Student: This site on a DUF5655 domain-containing protein, from the Bacteroidota/Chlorobiota group, mixes prolines and aromatic rings with acids and lysines. How can a nanobody cover the greasy parts without stranding charges away from water?

The target is: MKDKLTESFLLSIEEIEPILLKEHFKKYSFVKKGYAYFIQYRRKDCEVEFIFGPPEFQIEFIVFTTKGKFSFKDLLKEPDIANWVKKNKYNQADRRDIRNEIVWFVELLKISLPIIE

The starting nanobody is: QVQLQESGGGVVGPGGSLRLACAFSGRIFSNFSFAWFRQTPGEERDFVAAIPHDGGRTSYGDFVEGRFTITRDNAKNTVNLQMNFLKPEDTADYYCAARDSSDRDYQLGYWGQGTQVTVSS

Predicted structure:
């Protein structure tokens, strides 16, 4: 099944893979379950997962470290991360530019790792 | 046990309108996000419309071109698809699907049996 939101997500994640690789994350898994995609990248002792599909068509972002599993909601419990998110307000409503949303989550990953690793 | 039951399908002329309904029962309706899909024989299901659990940003398949509107009614535990300016190519079985947004499943796990829409003559 095809739709422009999913196509945009898949193209955008592929464009961002070199940035993840420079942060030492290598693609580990690419799975379609029903109409949603689950894409995992790993580096030593750390994994990030992107999930996208209907009905929300909203990127779910999850980081796994030796300290546990951190969804976006879990990350917001950390004051320094929450402050960064408030100062960098792209995250909430901008669904029409999926590429920039993925880039934003990669920046969130970078500022989060020193805190949650 | 979650149950989804579609209704409102039928036969209509080109340019006509239909209103589909998806009745939900078995769990807490406001925790669920919903979508409509459609299918013609021998093809995969096509995405039609989606509405999140909080009633926020709706999404539509490209072929909808502003002709359909998805809504939800938390008082009646229903999701509706208003279909206007119907074309022969809208002829299909229409399926309601749901996801428990409080669950980490992250996919549409519940599907109705479908309701037929036929746009002809």
């Amino acid at each position: 099944m095809k739709d422009k939101l999913t196509e945009s997500f898949l193209l955008s994640i592929e464009e961002i893979e070199p940035i993840l690789l420079k942060e030492h994350f290598k693609k580990y898994s690419f799975v379609k379950k029903g109409y949603a995609y689950f894409i995992q990248y790993r580096r030593k002792d750390c994994e990030v997962e992107f999930i996208f599909g209907p009905p929300e068509f909203q990127i779910e972002f999850i980081v796994f470290t030796t300290k546990g599993k951190f969804s976006f909601k879990d990350l917001l419990k950390e004051p320094d991360i929450a402050n960064w998110v408030k100062k960098n307000k792209y995250n909430q409503a901008d669904r029409r530019d999926i590429r920039n949303e993925i880039v934003w989550f990669v920046e969130l990953l970078k500022i989060s790792l020193p805190i949650i690793e | 046990q979650v149950q989804l039951q579609e209704s409102g399908g039928g036969v209509v002329g080109p340019g006509g309108s239909l209103r589909l309904a998806c009745a939900f029962s078995g769990r807490i309706f406001s925790n669920f996000s919903f979508a409509w899909f459609r299918q013609t024989p021998g093809e995969e299901r096509d995405f039609v419309a989606a509405i999140p659990h909080d009633g926020g940003r709706t999404s539509y398949g490209d072929f909808v071109e502003g002709r359909f509107t998805i809504t939800r009614d938390n008082a009646k535990n229903t999701v509706n698809l208003q279909m206007n300016f119907l074309k022969p190519e809208d002829t299909a079985d229409y399926y309601c699907a749901a996801r428990d947004s409080s669950d980490r499943d992250y996919q549409l796990g519940y599907w109705g049996q479908g309701t037929q829409v036929t746009v002809s003559s």

Tutor: Each step tests substitutions on the incumbent, the best design so far. All structures and binding outcomes here are computed predictions, with nothing measured. Numbering runs sequentially along each chain, not by an antibody scheme.

Student: The first step is A50I with R99M. The binder's Ala50 and Arg99 rest on target Pro55, and Arg99 forms a salt bridge with target Glu56. What happens?

Tutor: Predicted affinity is far lower, and the start remains the incumbent. No reliable complex emerges, so crowding by the branched isoleucine near Pro55 is only a guess.

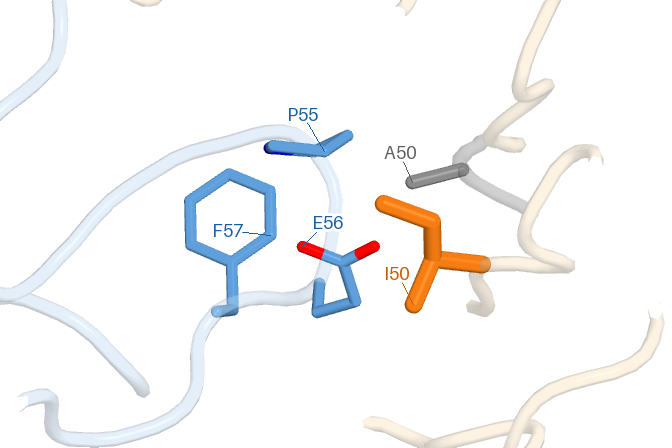
A50I is shown near target Pro55, Glu56 and Phe57, with the old side chain gray, the new one orange and target residues blue. Dashes in these pictures mark polar contacts in a single prediction; some don't hold up in repeat predictions, and the text doesn't count them.

Student: What about S101R and R104D in CDR3? Ser101 has no lasting contact, and Arg104 lies near target Lys69.

Tutor: This design is predicted to bind more tightly and becomes the incumbent. Arg101 pairs with target Glu56 and Glu60, Asp104 pairs with Lys69, and binder Gln107 gains a hydrogen bond to the target's Gly34 backbone. Better charge matching probably helps, though neither substitution is isolated.

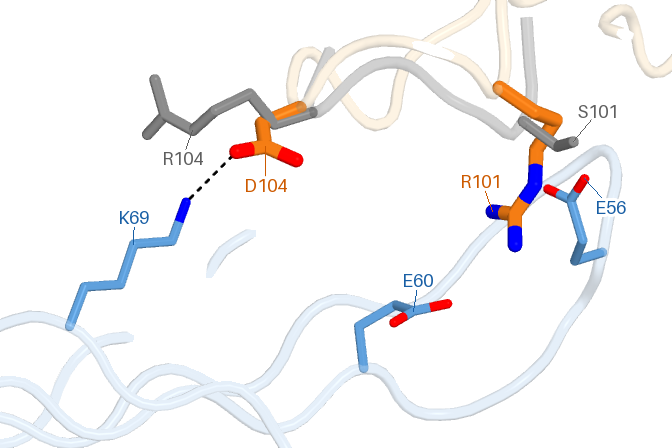
R104D and S101R appear with target Glu56, Glu60 and Lys69.

Student: Next come R57I and Q107E. Arg57, in CDR2, sits near target Arg95, while Gln107 touches target Lys33 besides making that backbone bond.

Tutor: The pair is predicted to bind worse and is dropped. Ile57 meets target Ala93 and Arg95, and Glu107 forms a salt bridge with Lys33. These contacts look favorable and don't explain the loss, although glutamate gives up the amide's ability to donate a hydrogen bond.

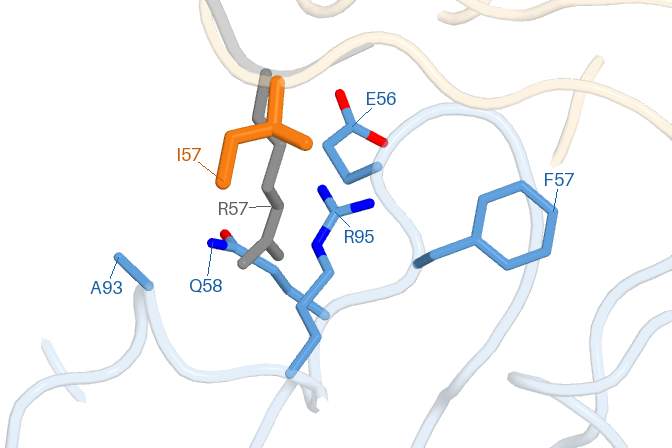
R57I is drawn with target Phe57, Ala93 and Arg95.

Student: And S33Q with D105V? Ser33, in CDR1, touches target Pro55 and hydrogen-bonds to Glu56, while Asp105 grazes target Phe38.

Tutor: That is predicted to be very damaging, with no dependable placement of the binder. Glutamine may be too long for the space beside Pro55.

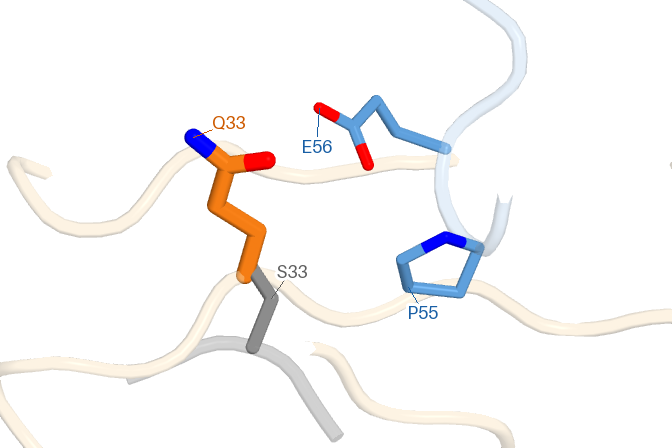
S33Q is shown beside target Pro55 and Glu56.

Student: How about P52V and L108Y? Pro52, in CDR2, brushes target Glu56, and Leu108, in CDR3, covers target Pro54 and Pro55.

Tutor: This is expected to be a much weaker binder. Val52 meets target Glu56 and Phe57, and Tyr108 meets target Tyr35 and Pro55. The nanobody shifts, and its Ser33 and Ala50 leave Pro55, perhaps displaced by the larger ring.

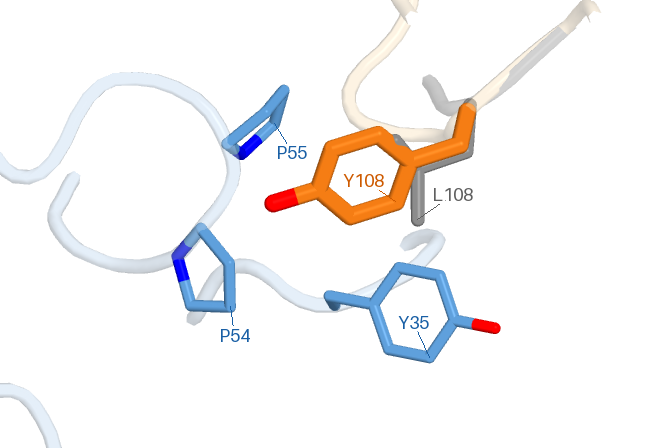
L108Y appears with target Tyr35, Pro54 and Pro55, the old binder overlaid on the new pose.

Student: Suppose L108Y comes with D105F, changing the leucine on the target prolines and the aspartate skimming target Phe38?

Tutor: Predicted affinity is again far lower. There is no trustworthy structure to read, but two added rings may be more than this part of CDR3 can fit.

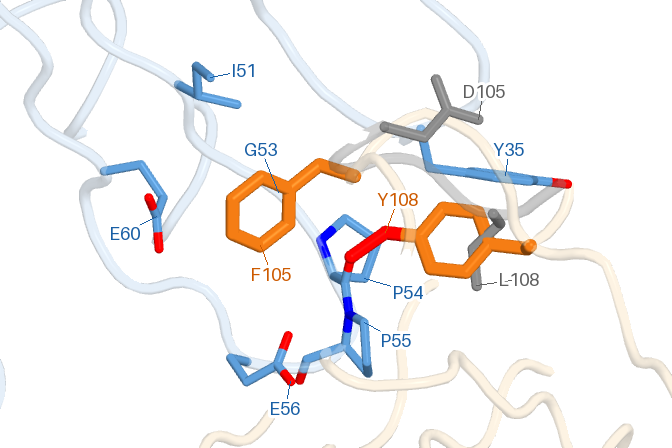
L108Y and D105F are drawn near target Tyr35, Ile51, Pro54 and Pro55.

Student: Then S33G with P52N? Ser33 still contacts target Pro55 and Glu56, and Pro52 just reaches Glu56.

Tutor: Together they are predicted to be advantageous, and both carry forward. Gly33 only skims those residues, while Asn52 lies against Glu56. Binder Phe47 gains contact with target Met1 and Asp3, and binder Ala50 with target Phe57, although binder Arg99 loses its salt bridge. Removing a side chain and a rigid proline may let the loops settle more snugly.

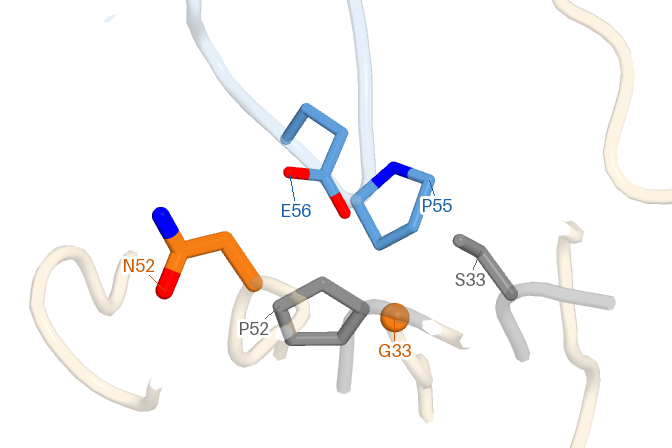
S33G and P52N are shown with target Pro55 and Glu56.

Student: What of Y106F with L108Y? Tyr106 lies against target Phe38, Ile51 and Glu60, and Leu108 now against Pro55.

Tutor: The design is predicted to bind far more weakly. Both new rings keep those partners, but binder Phe47 leaves target Phe57, and binder Gln107 loses its current backbone bond, to target Lys33. Every design with L108Y so far fares badly, which casts suspicion on its bulk without clearing Y106F.

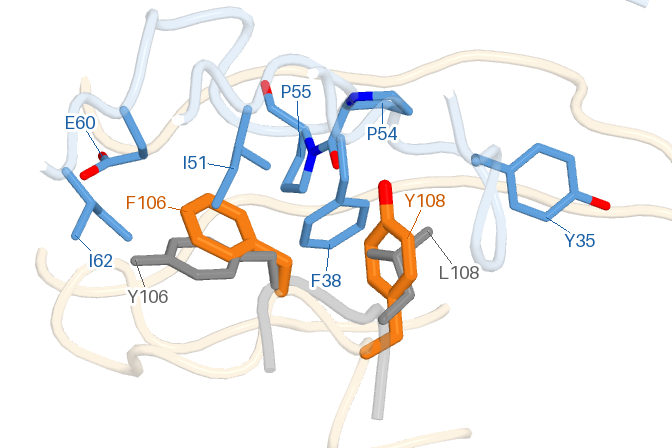
Y106F and L108Y appear with target Phe38, Ile51, Pro55 and Glu60.

Student: Next are N52D and R57N. Asn52 touches target Glu56. In this incumbent, Arg57 rests on target Phe57, bonds to the backbones of Phe57 and Gln92, and pairs with target Glu101.

Tutor: These are predicted to be severely damaging. Asp52 holds no stable contact, Asn57 only grazes target Glu56 and Gln58, and binder His53 loses its hydrogen bonds to Glu56. An acid beside that glutamate plausibly repels it and loosens CDR2.

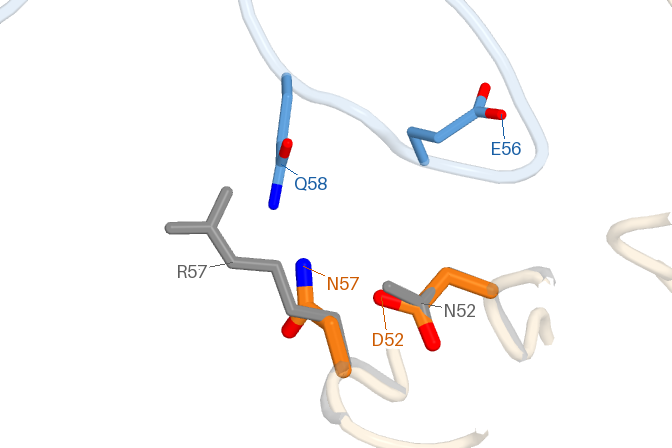
R57N and N52D are drawn with target Glu56 and Gln58, the old binder overlaid on the new pose.

Student: And F34K with S59Q? Phe34, in CDR1, scarcely reaches target Pro55. Ser59, in CDR2, hydrogen-bonds to target Asp3 and touches Leu5 and Phe57.

Tutor: Predicted affinity is lower. Lys34 stays marginal, and Gln59 keeps the nonpolar contacts but not the hydrogen bond. Binder Asn52 and His53 lose contacts with target Glu56, so either substitution may disturb the seating of CDR2.

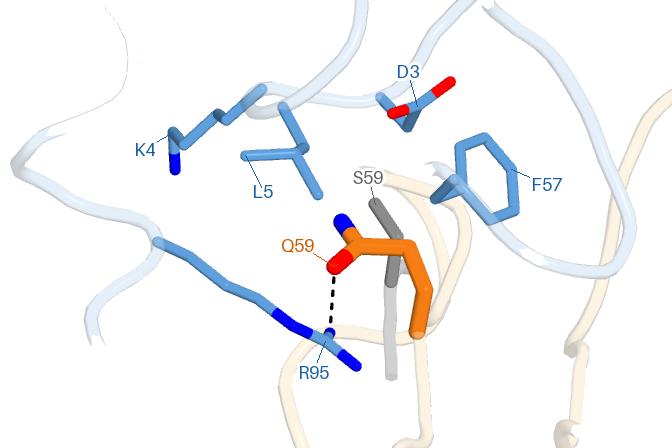
S59Q is shown near target Asp3, Leu5 and Phe57.

Student: What if R57N accompanies Q107E? Arg57 engages target Phe57, Gln92 and Glu101, and Gln107 bonds to the target's Lys33 backbone.

Tutor: That is expected to be a weaker binder. Asn57 makes just a hydrogen bond to the target's Glu56 backbone, and Glu107 trades its backbone bond for a salt bridge with Lys33. The new interactions apparently don't repay those surrendered.

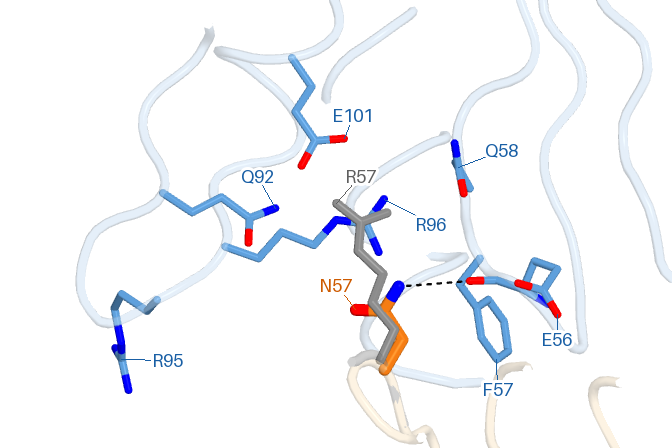
R57N appears among target Glu56, Phe57, Gln92 and Glu101.

Student: How do G33L and Q107F fare? Gly33 skims target Pro55 and Glu56, and Gln107 holds target Lys33.

Tutor: The variant is predicted to bind much worse, and its position on the target is uncertain. Leucine may need room that glycine doesn't, and a phenyl ring cannot replace the amide's hydrogen bond.

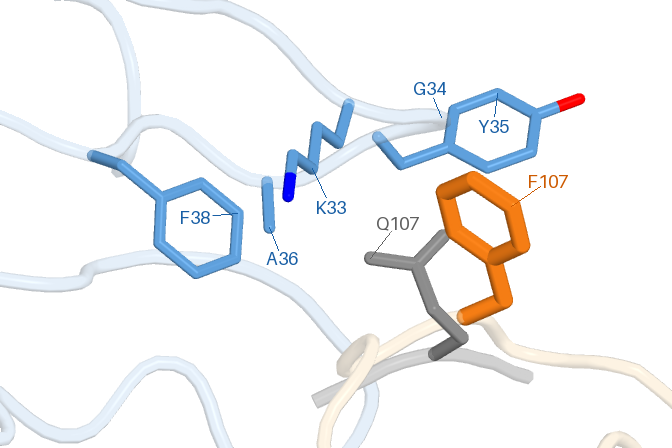
Q107F is drawn with target Lys33, Gly34 and Tyr35.

Student: Now R57L with S59A. Arg57 contacts target Phe57, Gln92 and Glu101, and Ser59 contacts target Asp3, Leu5 and Phe57.

Tutor: Predicted affinity is higher, making this the incumbent. Leu57 nestles against target Leu5 and Phe57, and Ala59 against Phe57. The polar bonds of both old residues disappear, suggesting that covering this hydrophobic patch is worth more than bonds that compete with water.

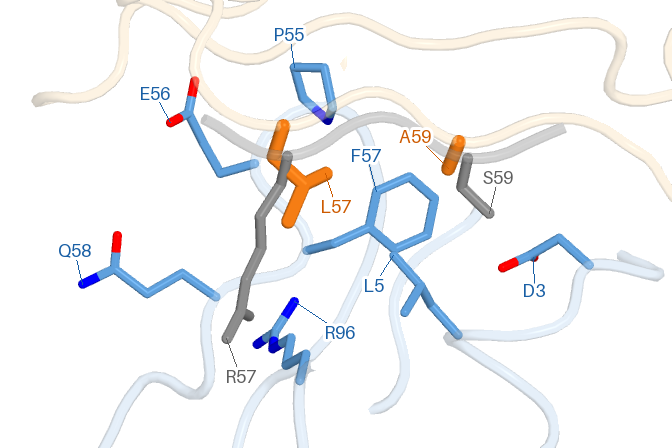
R57L and S59A are shown with target Asp3, Leu5 and Phe57.

Student: What about A59S with Q107E? Ala59 touches target Phe57, and Gln107 has its bond to the target's Lys33 backbone.

Tutor: This is predicted to bind more weakly. Ser59 regains target Asp3 and Leu5, while Glu107 touches Lys33 with neither a hydrogen bond nor a salt bridge. The missing backbone bond is a likely cost, though serine may contribute.

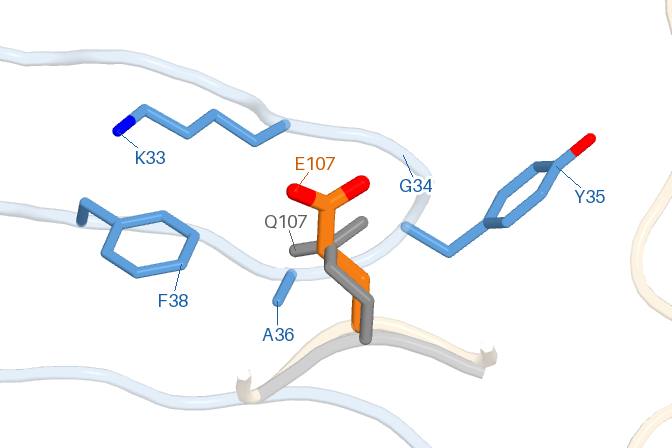
Q107E appears beside target Lys33, Gly34 and Tyr35.

Student: And L57P with Y106N? Leu57 covers target Leu5 and Phe57, and Tyr106 covers target Phe38, Ile51 and Glu60.

Tutor: The combination is predicted to be highly damaging. Pro57 contacts target Arg95 instead, Asn106 no longer reaches Glu60, and binder His53 releases target Glu56. Proline may distort CDR2, while asparagine offers much less surface than a ring.

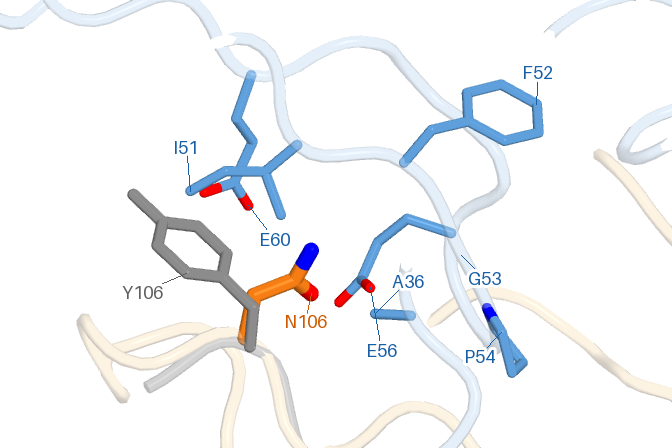
Y106N is drawn with target Ile51, Pro54 and Glu60.

Student: Then N52R and R99Y? Asn52 lies against target Glu56, and Arg99 against target Pro55.

Tutor: Predicted affinity is much lower, with no credible bound arrangement. Arginine might seem suited to Glu56, but these bulky replacements may not fit around it.

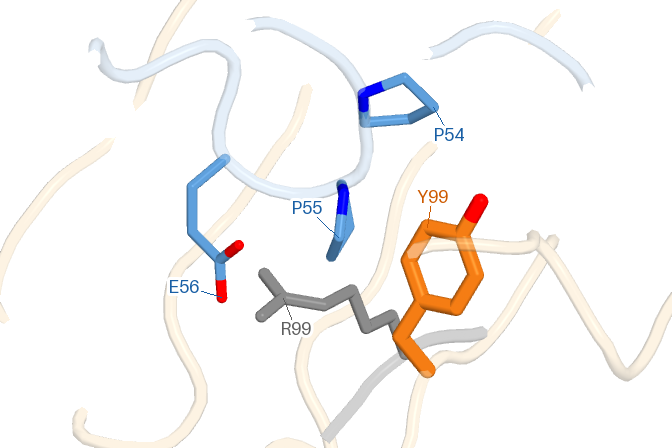
R99Y is shown near target Pro54, Pro55 and Glu56.

Student: What happens with H53S and Q107E? His53 rests on target Glu56, bonding through both backbone and side chain, and Gln107 bonds to target Lys33.

Tutor: The design is predicted to bind worse. Ser53 keeps the hydrogen bonds but loses the packing, and Glu107 again swaps the backbone bond for a salt bridge. Q107E accompanies a loss with every partner, which suggests the amide is preferred, although it is never changed alone.

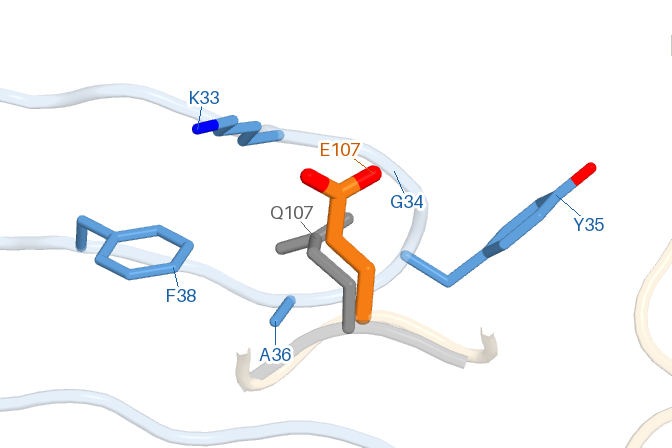
Q107E is drawn near target Lys33, Tyr35 and Phe38.

Student: And G33L with F34W? Both old residues lightly touch target Pro55, and Gly33 also brushes Glu56.

Tutor: This is expected to be a far weaker binder, and no convincing complex forms. Tryptophan could disrupt CDR1, but every enlargement at binder position 33 ends this way, pointing to limited room.

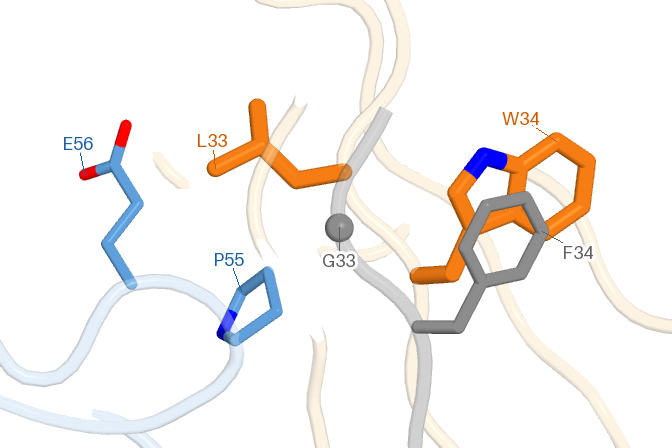
G33L and F34W appear with target Pro55 and Glu56.

Student: Which design is best overall?

Tutor: The incumbent carrying S33G, P52N, R57L, S59A, S101R and R104D. It is predicted to bind far more tightly than the start, with a confidently modelled interface.

Its sequence is: QVQLQESGGGVVGPGGSLRLACAFSGRIFSNFGFAWFRQTPGEERDFVAAINHDGGLTAYGDFVEGRFTITRDNAKNTVNLQMNFLKPEDTADYYCAARDRSDDDYQLGYWGQGTQVTVSS

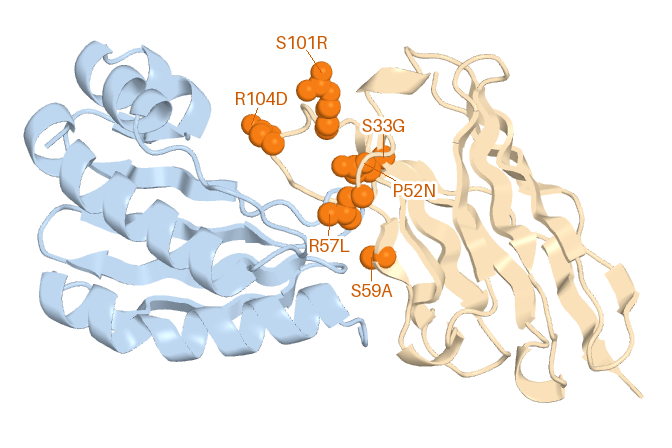
The final complex shows the target in pale blue and the binder in pale orange, with side chains that differ from the start as orange spheres.

Student: So what does this target want from a binder?

Tutor: The predictions favor nonpolar cover for target Phe57, from binder Phe47, Ala50, Leu57 and Ala59, and neutral polar partners for target Glu56, from binder Asn52 and His53. They favor a tiny residue at binder position 33, with Arg99 and Leu108 against target Pro55. Binder aromatics do much of the rest: framework Phe37 and Trp111 on target Tyr35, and Tyr106 on target Phe38, Ile51 and Glu60. The binder's Gln107 supplies an amide for the target's Lys33 backbone. Binder Arg101 and Asp104 arrive with a predicted gain, but their salt bridges don't persist in the final model.

Because substitutions come in pairs, individual preferences remain inferences. Still, the predictions argue against extra bulk at binder positions 33 and 108, acids at 52 and 107, and trading a snug fit or a backbone hydrogen bond for a salt bridge.